The target is a bacterial N-(5'-phosphoribosyl)anthranilate isomerase: MVKVKICGITNLEDALFCAKEGADYIGVITYPKSPRYTSKEKRLEIIKALEGLNVKKVAVVVNEPYEFIKELLDEGFDLIQLHGDEDIELGKRVGLDKVIKVFRVKEEIPKVGEWEKAYAILLDTFSKEAYGGTGKTFNWEIAKKLVEEGHKVFLSGGLNPENVKEGIEFVKPYGVDVSSGVEKEKGKKDFKKVREFIKRTKSE

The starting nanobody, numbered sequentially along its chain, is: QVQLQESGGGLVQAGGSLRLSCAASGNIERYFLVGWYRQAPGKEREFVAGIILGQPYYADSVKGRFTISRDNAKNTVYLQMNSLKPEDTAVYYCAALDDVENKWYWGQGTQVTVSS

The predicted pose of the binder on its target:
């Protein structure tokens, strides 16, 4: 069954709603310049609320030093999403089994090999050149190829309730990742879109 | 659709206590969240305490001092506020969130003023 990651969670009600609806992963952004940035006070509230629930807590970082990442793990995050230009040595120091490494797909197959032992890779496949109202793009072909090579892949980039099922059927990923595609405004989830996204991901 | 009416606000010295009540016009158990938000002058409305999926949650700034509870038979939500600080001065709003309709309901608010 394909996994669901809801990223950009900024508040308790959104976190608890996503968990209630069956999200497998909740992402919290720690980068202050993001419109979905979540302060330390707020992320601690979210972490505590999710304790004991069947959901993994993912901290999203951009080029942060190990000491900050260690703090996030000590706070109770289960996984660290490396969303910047982090090298493999940082990933090894964090513990690759706790790392999701992000690659932006730019119409070339990214070189993911050194991250093979990471918990997963996340492929941001967004393209402005999608045609005919479908989500299908050349970048989804690249994601499909990496899945076929045996990589544990989160498909990400421009997903929403209307295109997620097509993405799953074509790419056959380990999971799907969504942020703005299920929001009513930046940093606030739309509960109807979240419910529909999860339902369409989990149904056959 | 629920109507919410707050009461129990007022002026209190630092270290004191107040109890806020929120009377609902209908069944409060059906809402994903029932609880309290507050807004100080010049600041954005912020979460204080809520019963979400039947469990209480608190903002870090009020933990250990505030207690939320509800009486389902009376369709009423309470906020017991102890060890009040000047920083707690705000208009306190009762809120309910309908997760099926994705809609918030708000009371008119009650003023809480904590003098130093």
């Amino acid at each position: 069954m394909v996994k669901v990651k809801i990223c950009g969670i900024t508040n308790l009600e959104d976190a608890l709603f996503c968990a209630k609806e069956g999200a497998d992963y909740i992402g919290v952004i720690t980068y202050p310049k993001s419109p979905r940035y979540t302060s330390k006070e707020k992320r601690l509230e979210i972490i505590k609320a999710l304790e004991g629930l069947n959901v993994k807590k993912v901290a999203v970082v951009v080029n942060e030093p190990y000491e900050f990442i260690k703090e996030l793990l000590d706070e109770g995050f289960d996984l660290i999403q490396l969303h910047g230009d982090e090298d493999i040595e940082l990933g090894k120091r964090v513990g690759l089994d706790k790392v999701i490494k992000v690659f932006r797909v730019k119409e070339e197959i990214p070189k993911v090999g050194e991250w093979e032992k990471a918990y997963a890779i996340l492929l941001d496949t967004f393209s402005k050149e999608a045609y005919g109202g479908t989500g299908k793009t050349f970048n989804w072909e690249i994601a499909k190829k990496l899945v076929e090579e045996g990589h544990k892949v989160f498909l990400s980039g421009g997903l929403n309730p209307e295109n997620v099922k097509e993405g799953i059927e074509f790419v056959k990923p380990y999971g799907v990742d969504v942020s703005s595609g299920v929001e009513k405004e930046k940093g606030k989830k739309d509960f109807k879109k979240v419910r529909e996204f999860i339902k369409r991901t989990k149904s056959e | 659709q629920v109507q919410l009416q707050e009461s129990g606000g007022g002026l209190v010295q630092a270290g004191g206590s107040l109890r806020l009540s929120c009377a609902a016009s209908g069944n409060i158990e059906r809402y994903f969240l029932v609880g309290w938000y507050r807004q100080a002058p010049g600041k954005e409305r912020e979460f204080v305490a809520g019963i979400i999926l039947g469990q209480p949650y608190y903002a870090d700034s009020v933990k250990g001092r505030f207690t939320i509870s509800r009486d389902n038979a009376k369709n009423t939500v309470y906020l017991q506020m102890n060890s009040l600080k000047p920083e707690d001065t705000a208009v306190y709003y009762c809120a309910a969130l309908d997760d099926v309709e994705n809609k918030w309901y708000w009371g008119q608010g009650t003023q809480v003023t904590v003098s130093s």

Every structure and every effect on binding described here comes from computation, not from an experiment.

Would p.Lys103Glu help or hurt the interaction with the target? Help, the prediction says, and this variant becomes the incumbent, the design that further changes build on. Neither lysine nor glutamate at this CDR3 position keeps a steady contact with the target, so contacts don't explain the gain. A negative charge may simply suit a loop that faces several of the target's basic residues.

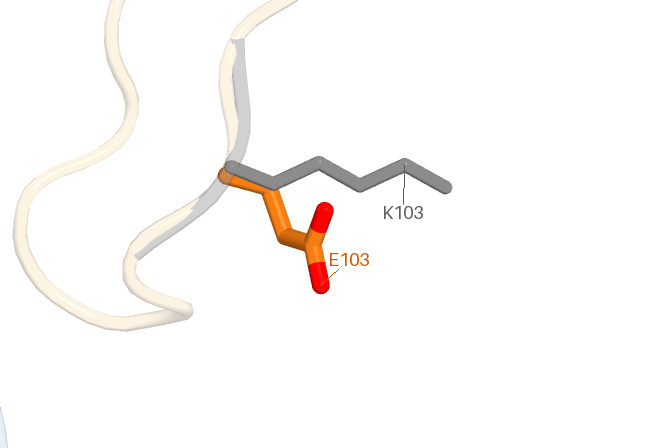
In p.Lys103Glu, no target residue is near enough to draw; close-ups show the old side chain in gray, the new one in orange and target residues in blue. Throughout, dashed lines are the polar contacts of just the one model drawn; the discussion ignores those that don't recur across predictions.

Does p.Asn102Ser + p.Trp104Phe damage binding? It does; predicted binding suffers, and the pair is dropped. The nanobody takes a different pose. In CDR3, Asn102 hydrogen-bonds to the target's Asp190 and Phe191 backbone and packs against Phe191 and Lys192, whereas Ser102 meets the target's Phe17 and hydrogen-bonds to Arg195. Phe104 rests on the target's Glu13, as the tryptophan does. This step alone cannot apportion the blame.

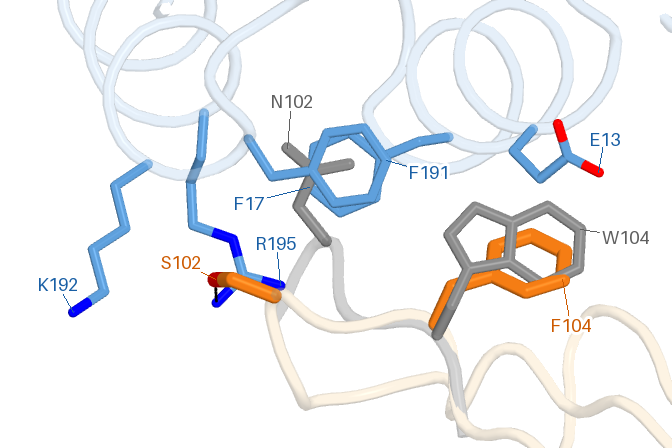
The p.Asn102Ser + p.Trp104Phe site, with the old binder laid onto the new pose, near target Glu13, Phe17, Phe191, Lys192 and Arg195.

Is p.Ile52Trp + p.Asn102Arg positive, negative or null for affinity? Strongly negative, most likely, so the incumbent stays. No reliable pose emerges. Ile52 in CDR2 normally packs on the target's Leu16, where tryptophan may be too bulky, and arginine at 102 would bring positive charge near the target's Lys192 and Arg195. Either could be responsible.

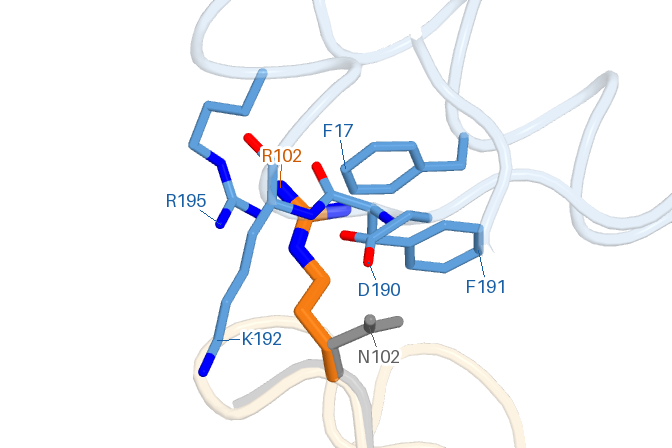
The p.Asn102Arg change, laid onto the earlier design's pose, with target Phe17, Asp190, Phe191, Lys192 and Arg195.

Does p.Val100Tyr leave the target bound more firmly than the incumbent does? No, about as firmly in the model, and valine stays. Val100 in CDR3 only grazes the target's Lys192 and Arg195, while tyrosine packs against Arg195. The extra contact brings no clear benefit, which suggests a peripheral position.

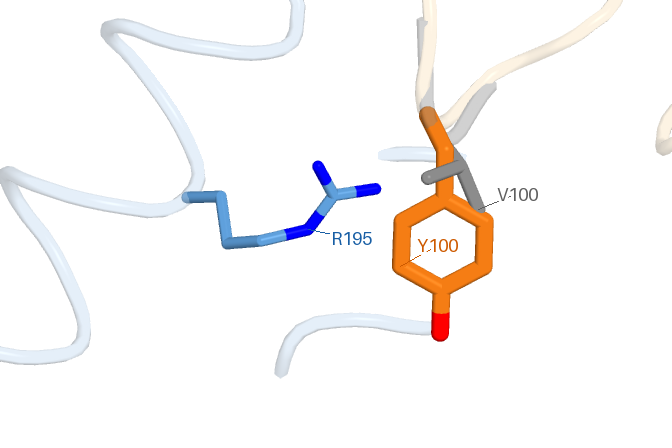
The p.Val100Tyr change beside target Arg195.

Would p.Asn102Ser on its own help or hurt? It is predicted to help, and it joins the incumbent. Serine gives up the contacts with the target's Asp190 and Lys192 but keeps both the packing on Phe191 and the hydrogen bond to its backbone. A smaller polar side chain may fit this spot more comfortably. The earlier setback now points to p.Trp104Phe, either by itself or in combination with the serine.

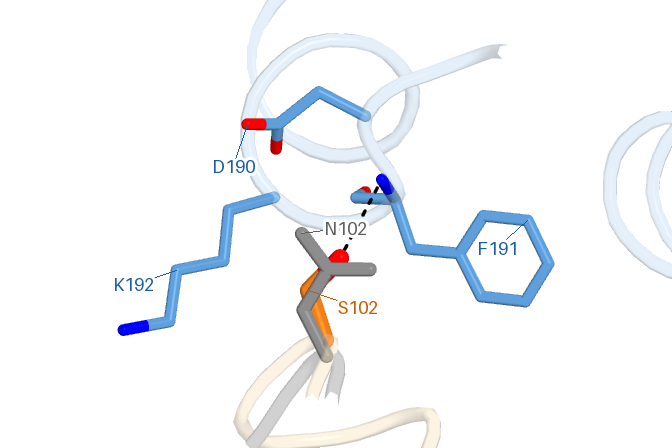
The p.Asn102Ser change with target Asp190, Phe191 and Lys192.

Does p.Leu97Tyr damage binding? It does; predicted binding suffers badly, and leucine stays. Leu97 in CDR3 lies against the target's Glu13 and Phe191. Tyrosine trades Glu13 for Phe17, and its neighbors lose out: the binder's Asp99 stops packing on the target's Phe17 and Phe191, and the binder's Phe32 leaves Glu13. The binder's Phe47 and Ile52 pick up Glu13, but its Glu44 ends up near the target's like-charged Glu185. The large ring appears to upset a close fit.

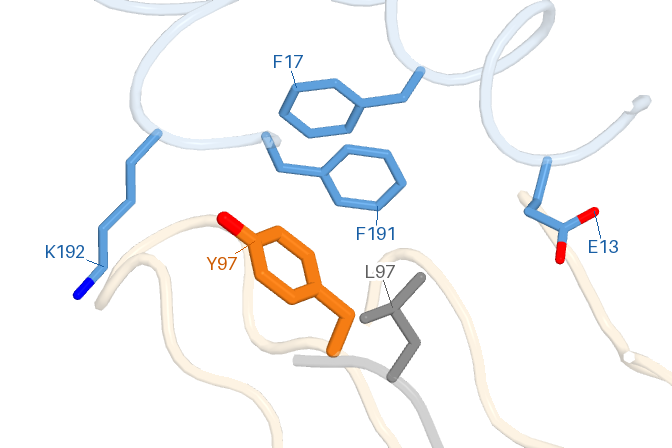
The p.Leu97Tyr change among target Glu13, Phe17, Phe191 and Lys192.

How does p.Leu97Ile rate for affinity: positive, negative or null? Negative, most likely, and it is set aside. Isoleucine keeps the target's Phe191 but loses Glu13. Again the binder's Asp99 comes off the target's Phe17 and Phe191, and Ser102 loses its backbone partner. New links from the binder's Ser102 to the target's Arg195, and from its Glu103 to Lys192, evidently don't compensate. Since isoleucine and leucine are the same size, shape seems to matter here too.

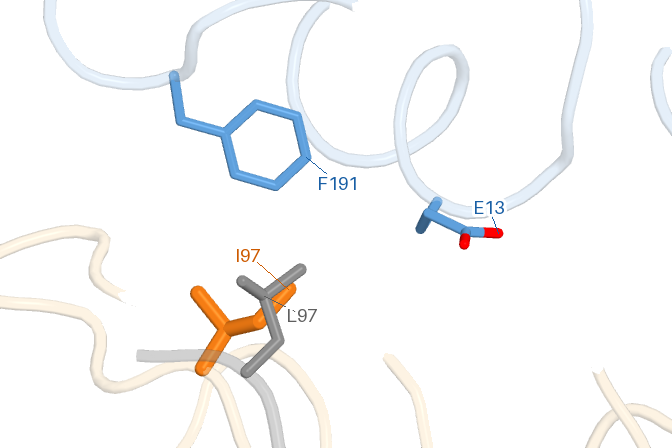
The p.Leu97Ile change with target Glu13 and Phe191.

Is the target held more firmly with p.Ile52Met + p.Ala59Lys? Yes, more firmly by prediction, and both CDR2 changes enter the incumbent. Ile52 packs on the target's Leu12 and Leu16; the more flexible methionine packs on Glu13 and Leu16, and the binder's Leu53 now reaches Leu16 too. Ala59 hardly meets the target's Glu45, whereas lysine forms a salt bridge with the target's Glu41. The gain comes despite the binder's Asp60 sitting close to the like-charged Glu45, and it can't be credited to either change alone.

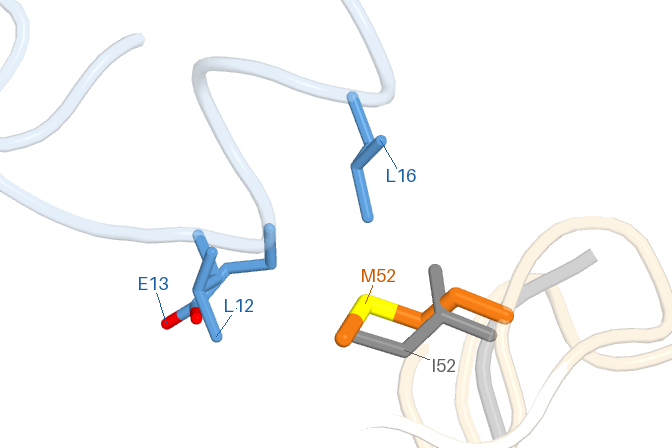
The p.Ile52Met change with target Leu12, Glu13 and Leu16.

Would p.Phe32Val help or hurt the interaction? Hurt, and severely, according to the model, so phenylalanine stays. Phe32 in CDR1 packs against the target's Glu13, Leu16, Phe17, Lys20 and Phe191, tying two helices together. With valine the nanobody finds no dependable pose, plausibly because so short a side chain cannot span that surface.

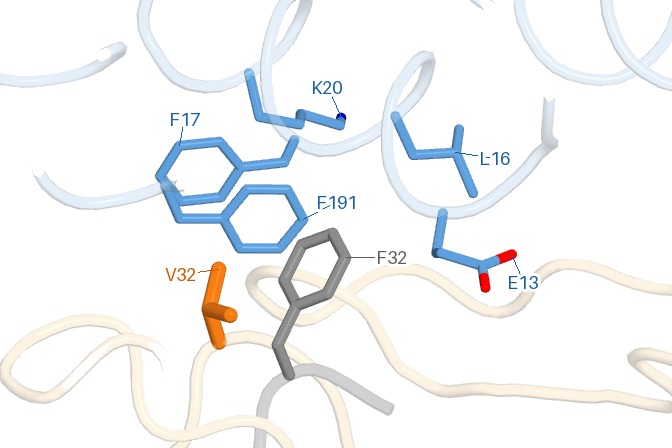
The p.Phe32Val change among target Glu13, Leu16, Phe17, Lys20 and Phe191.

Does p.Asp99Asn damage binding? It does; predicted binding falls steeply, and the change is dropped. Asp99 in CDR3 forms salt bridges with the target's Lys20 and Arg195, hydrogen-bonds to Arg195 through its backbone, and packs on Phe17 and Phe191. Asparagine has nearly the same shape but no charge, and it yields no convincing pose. That makes the negative charge the likely essential feature.

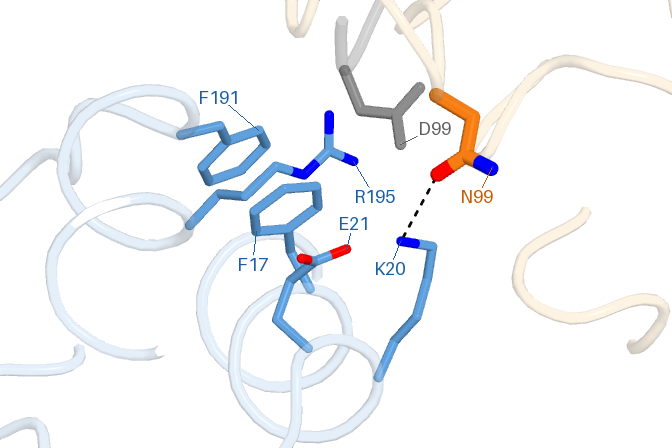
The p.Asp99Asn change with target Phe17, Lys20, Glu21, Phe191 and Arg195.

Is p.Phe32Met + p.Asp99Asn positive, negative or null for affinity? Very negative, most likely, and neither change is kept. The pair removes both the binder's aromatic ring and the charge that pairs with the target's Lys20 and Arg195, and the model cannot place the nanobody with confidence. Asn99 does that much on its own, so all we learn about methionine is that it offers no rescue.

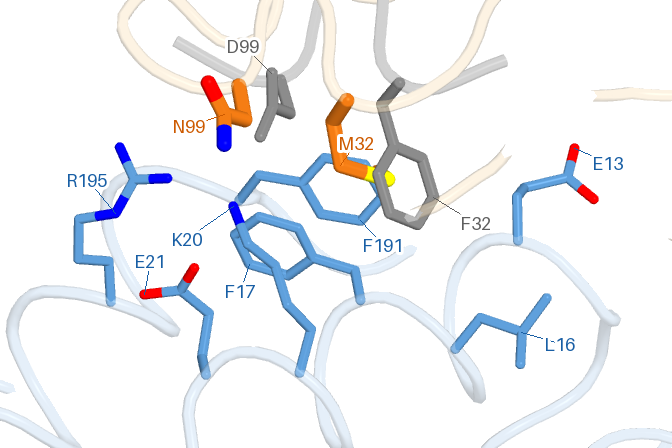
The p.Phe32Met + p.Asp99Asn changes with target Glu13, Leu16, Phe17, Lys20, Phe191 and Arg195.

Does p.Phe32Leu leave the target more firmly bound? No, far less firmly in the prediction, and the incumbent stands. Leucine is hydrophobic and larger than valine, yet it too gives no trustworthy pose. Being greasy is apparently not enough: the patch around the target's Phe17 and Phe191 seems to want the breadth of a flat ring.

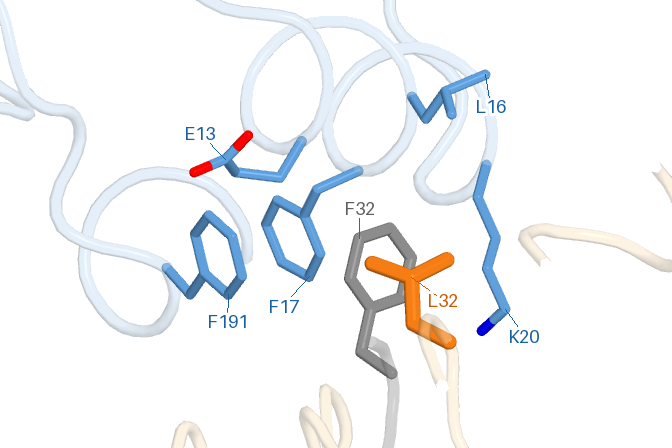
The p.Phe32Leu change among target Glu13, Leu16, Phe17, Lys20 and Phe191.

Would p.Phe32Trp + p.Ser102Asp help or hurt? The pair is expected to hurt a great deal and is discarded. Tryptophan keeps most of phenylalanine's partners but loses the target's Glu13. In the current incumbent, Ser102 hydrogen-bonds to the target's Lys184 as well as the Phe191 backbone. Aspartate keeps the Phe191 bond and makes a salt bridge with Lys184, but sits near the target's negative Asp190. Meanwhile the binder's Asp99 loses its salt bridge to the target's Lys20. Ring size, charge repulsion or both could be at fault.

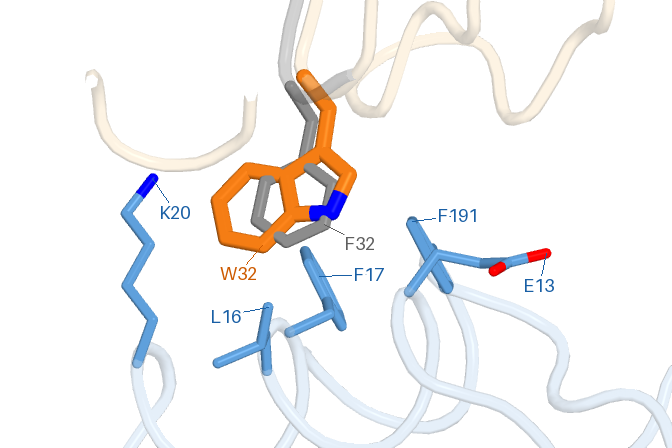
The p.Phe32Trp change among target Glu13, Leu16, Phe17, Lys20 and Phe191.

Does p.Ser102Ile damage binding? It does; modelled binding weakens, and serine stays. Isoleucine packs on the target's Phe17, Phe191, Lys192 and Arg195, but serine's hydrogen bonds are gone. The binder's Val100 gains a backbone bond to the target's Arg195, while its Phe32 slips off Glu13 and Phe191 and its Lys59 loses Glu41. Extra local packing seems to come at the expense of the wider fit.

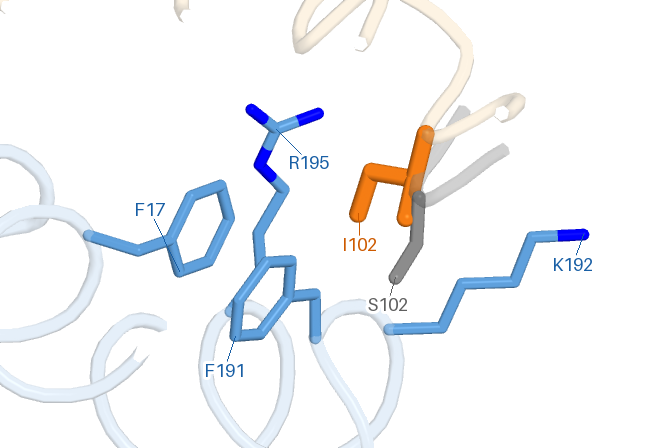
The p.Ser102Ile site, with the old binder laid onto the new pose, near target Phe17, Phe191, Lys192 and Arg195.

How does p.Lys59His rate for affinity: positive, negative or null? Negative, most likely, so lysine is retained. The salt bridge with the target's Glu41 becomes a hydrogen bond, and the binder's Asp60 no longer packs on the target's Glu45. Shorter and mostly uncharged, histidine is probably a poorer partner for this acidic patch.

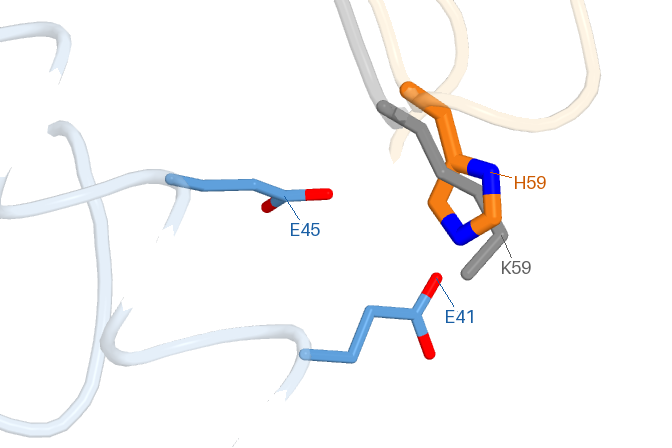
The p.Lys59His change facing target Glu41 and Glu45.

Is the target bound more firmly with p.Lys59Glu? No, less firmly by prediction, and the incumbent is unchanged. The salt bridge gives way to a negative charge close to the target's Glu41 and Glu45. Together with the histidine result, this argues that position 59 benefits from a positive charge.

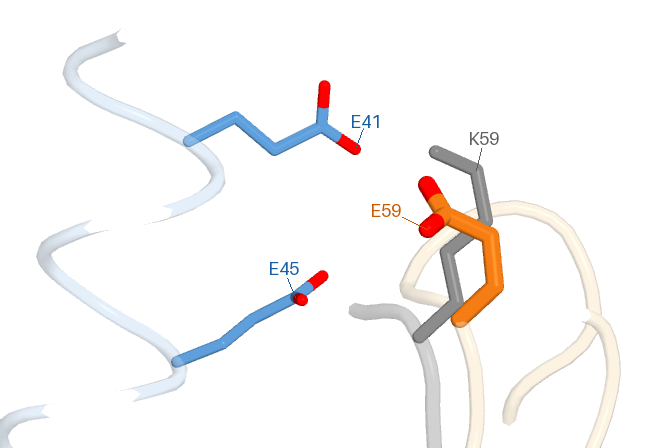
The p.Lys59Glu change facing target Glu41 and Glu45.

Would p.Leu53Trp + p.Tyr57Gly help or hurt the interaction? Hurt, and heavily, the model says, so neither is kept. In CDR2, Leu53 packs on the target's Leu16 and Lys20, and Tyr57 on its Leu16 and Ala49. The variant has no credible pose. Tryptophan may crowd the helix, and glycine removes a whole ring of packing, but their effects can't be separated.

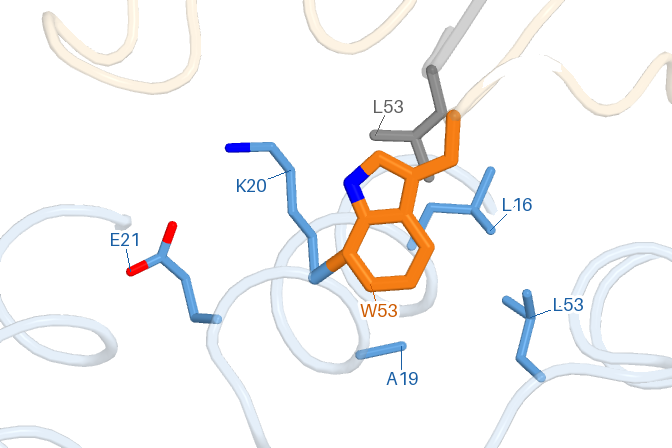
The binder's p.Leu53Trp change near the target's Leu16, Ala19, Lys20, Glu21 and Leu53.

Does p.Ser102Trp damage binding? It does; predicted binding drops sharply, and serine remains. No well-defined pose is found. Tryptophan lacks the hydroxyl that bonds to the target around Lys184 and Phe191, and is probably much too large for the space. This fits the preference for serine over both asparagine and isoleucine.

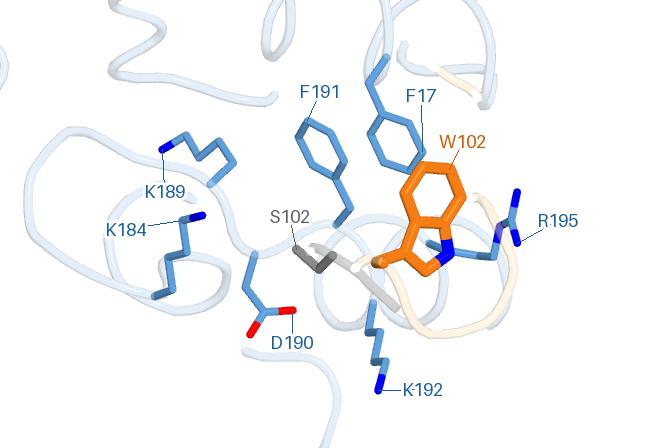
The p.Ser102Trp change with target Phe17, Lys184, Asp190, Phe191, Lys192 and Arg195.

The best design overall carries p.Ile52Met + p.Ala59Lys + p.Asn102Ser + p.Lys103Glu. It is predicted to bind far better than the starting nanobody, with a confidently modelled interface, and its sequence is: QVQLQESGGGLVQAGGSLRLSCAASGNIERYFLVGWYRQAPGKEREFVAGIMLGQPYYKDSVKGRFTISRDNAKNTVYLQMNSLKPEDTAVYYCAALDDVESEWYWGQGTQVTVSS

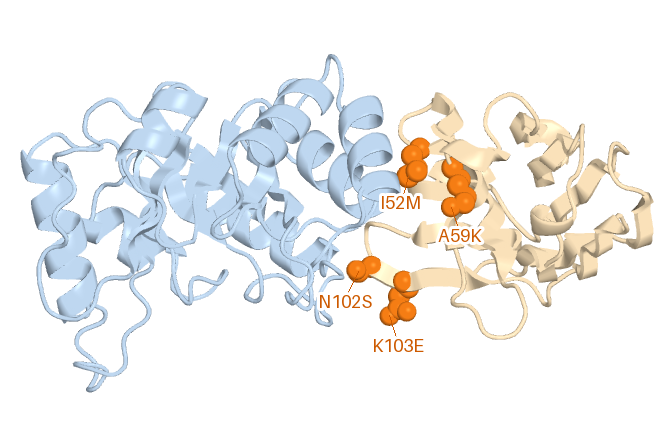
The final complex, with the target in pale blue, the binder in pale orange and the side chains that differ from the start as orange spheres.

So what does this target want from a binder? The predictions favor a close-fitting hydrophobic core over the target's Glu13, Leu16, Phe17 and Phe191, built from phenylalanine at binder position 32 and leucine at 97, with Trp104 best left in place. The binder's Met52, Leu53 and Tyr57 extend the packing around the target's Leu16, though none was tested alone. In the framework, the binder's untested Tyr37 hydrogen-bonds to the target's Glu13, and Phe47 covers Leu12.

Around that core, the predictions favor matched charges: aspartate at binder position 99 for the target's Lys20 and Arg195, and lysine at 59 for its Glu41. The binder's Glu101 also pairs with the target's Lys192, and glutamate is preferred to lysine at 103 without a steady contact. Position 102 does best with a small hydrogen-bonding serine next to the target's Lys184 and Phe191, while 100 accepts valine or tyrosine. The things to avoid, by these predictions, are trading the ring at 32 for a smaller aliphatic side chain, reshaping 97, neutralizing 99, giving up the positive charge at 59 and putting hydrophobic bulk at 102.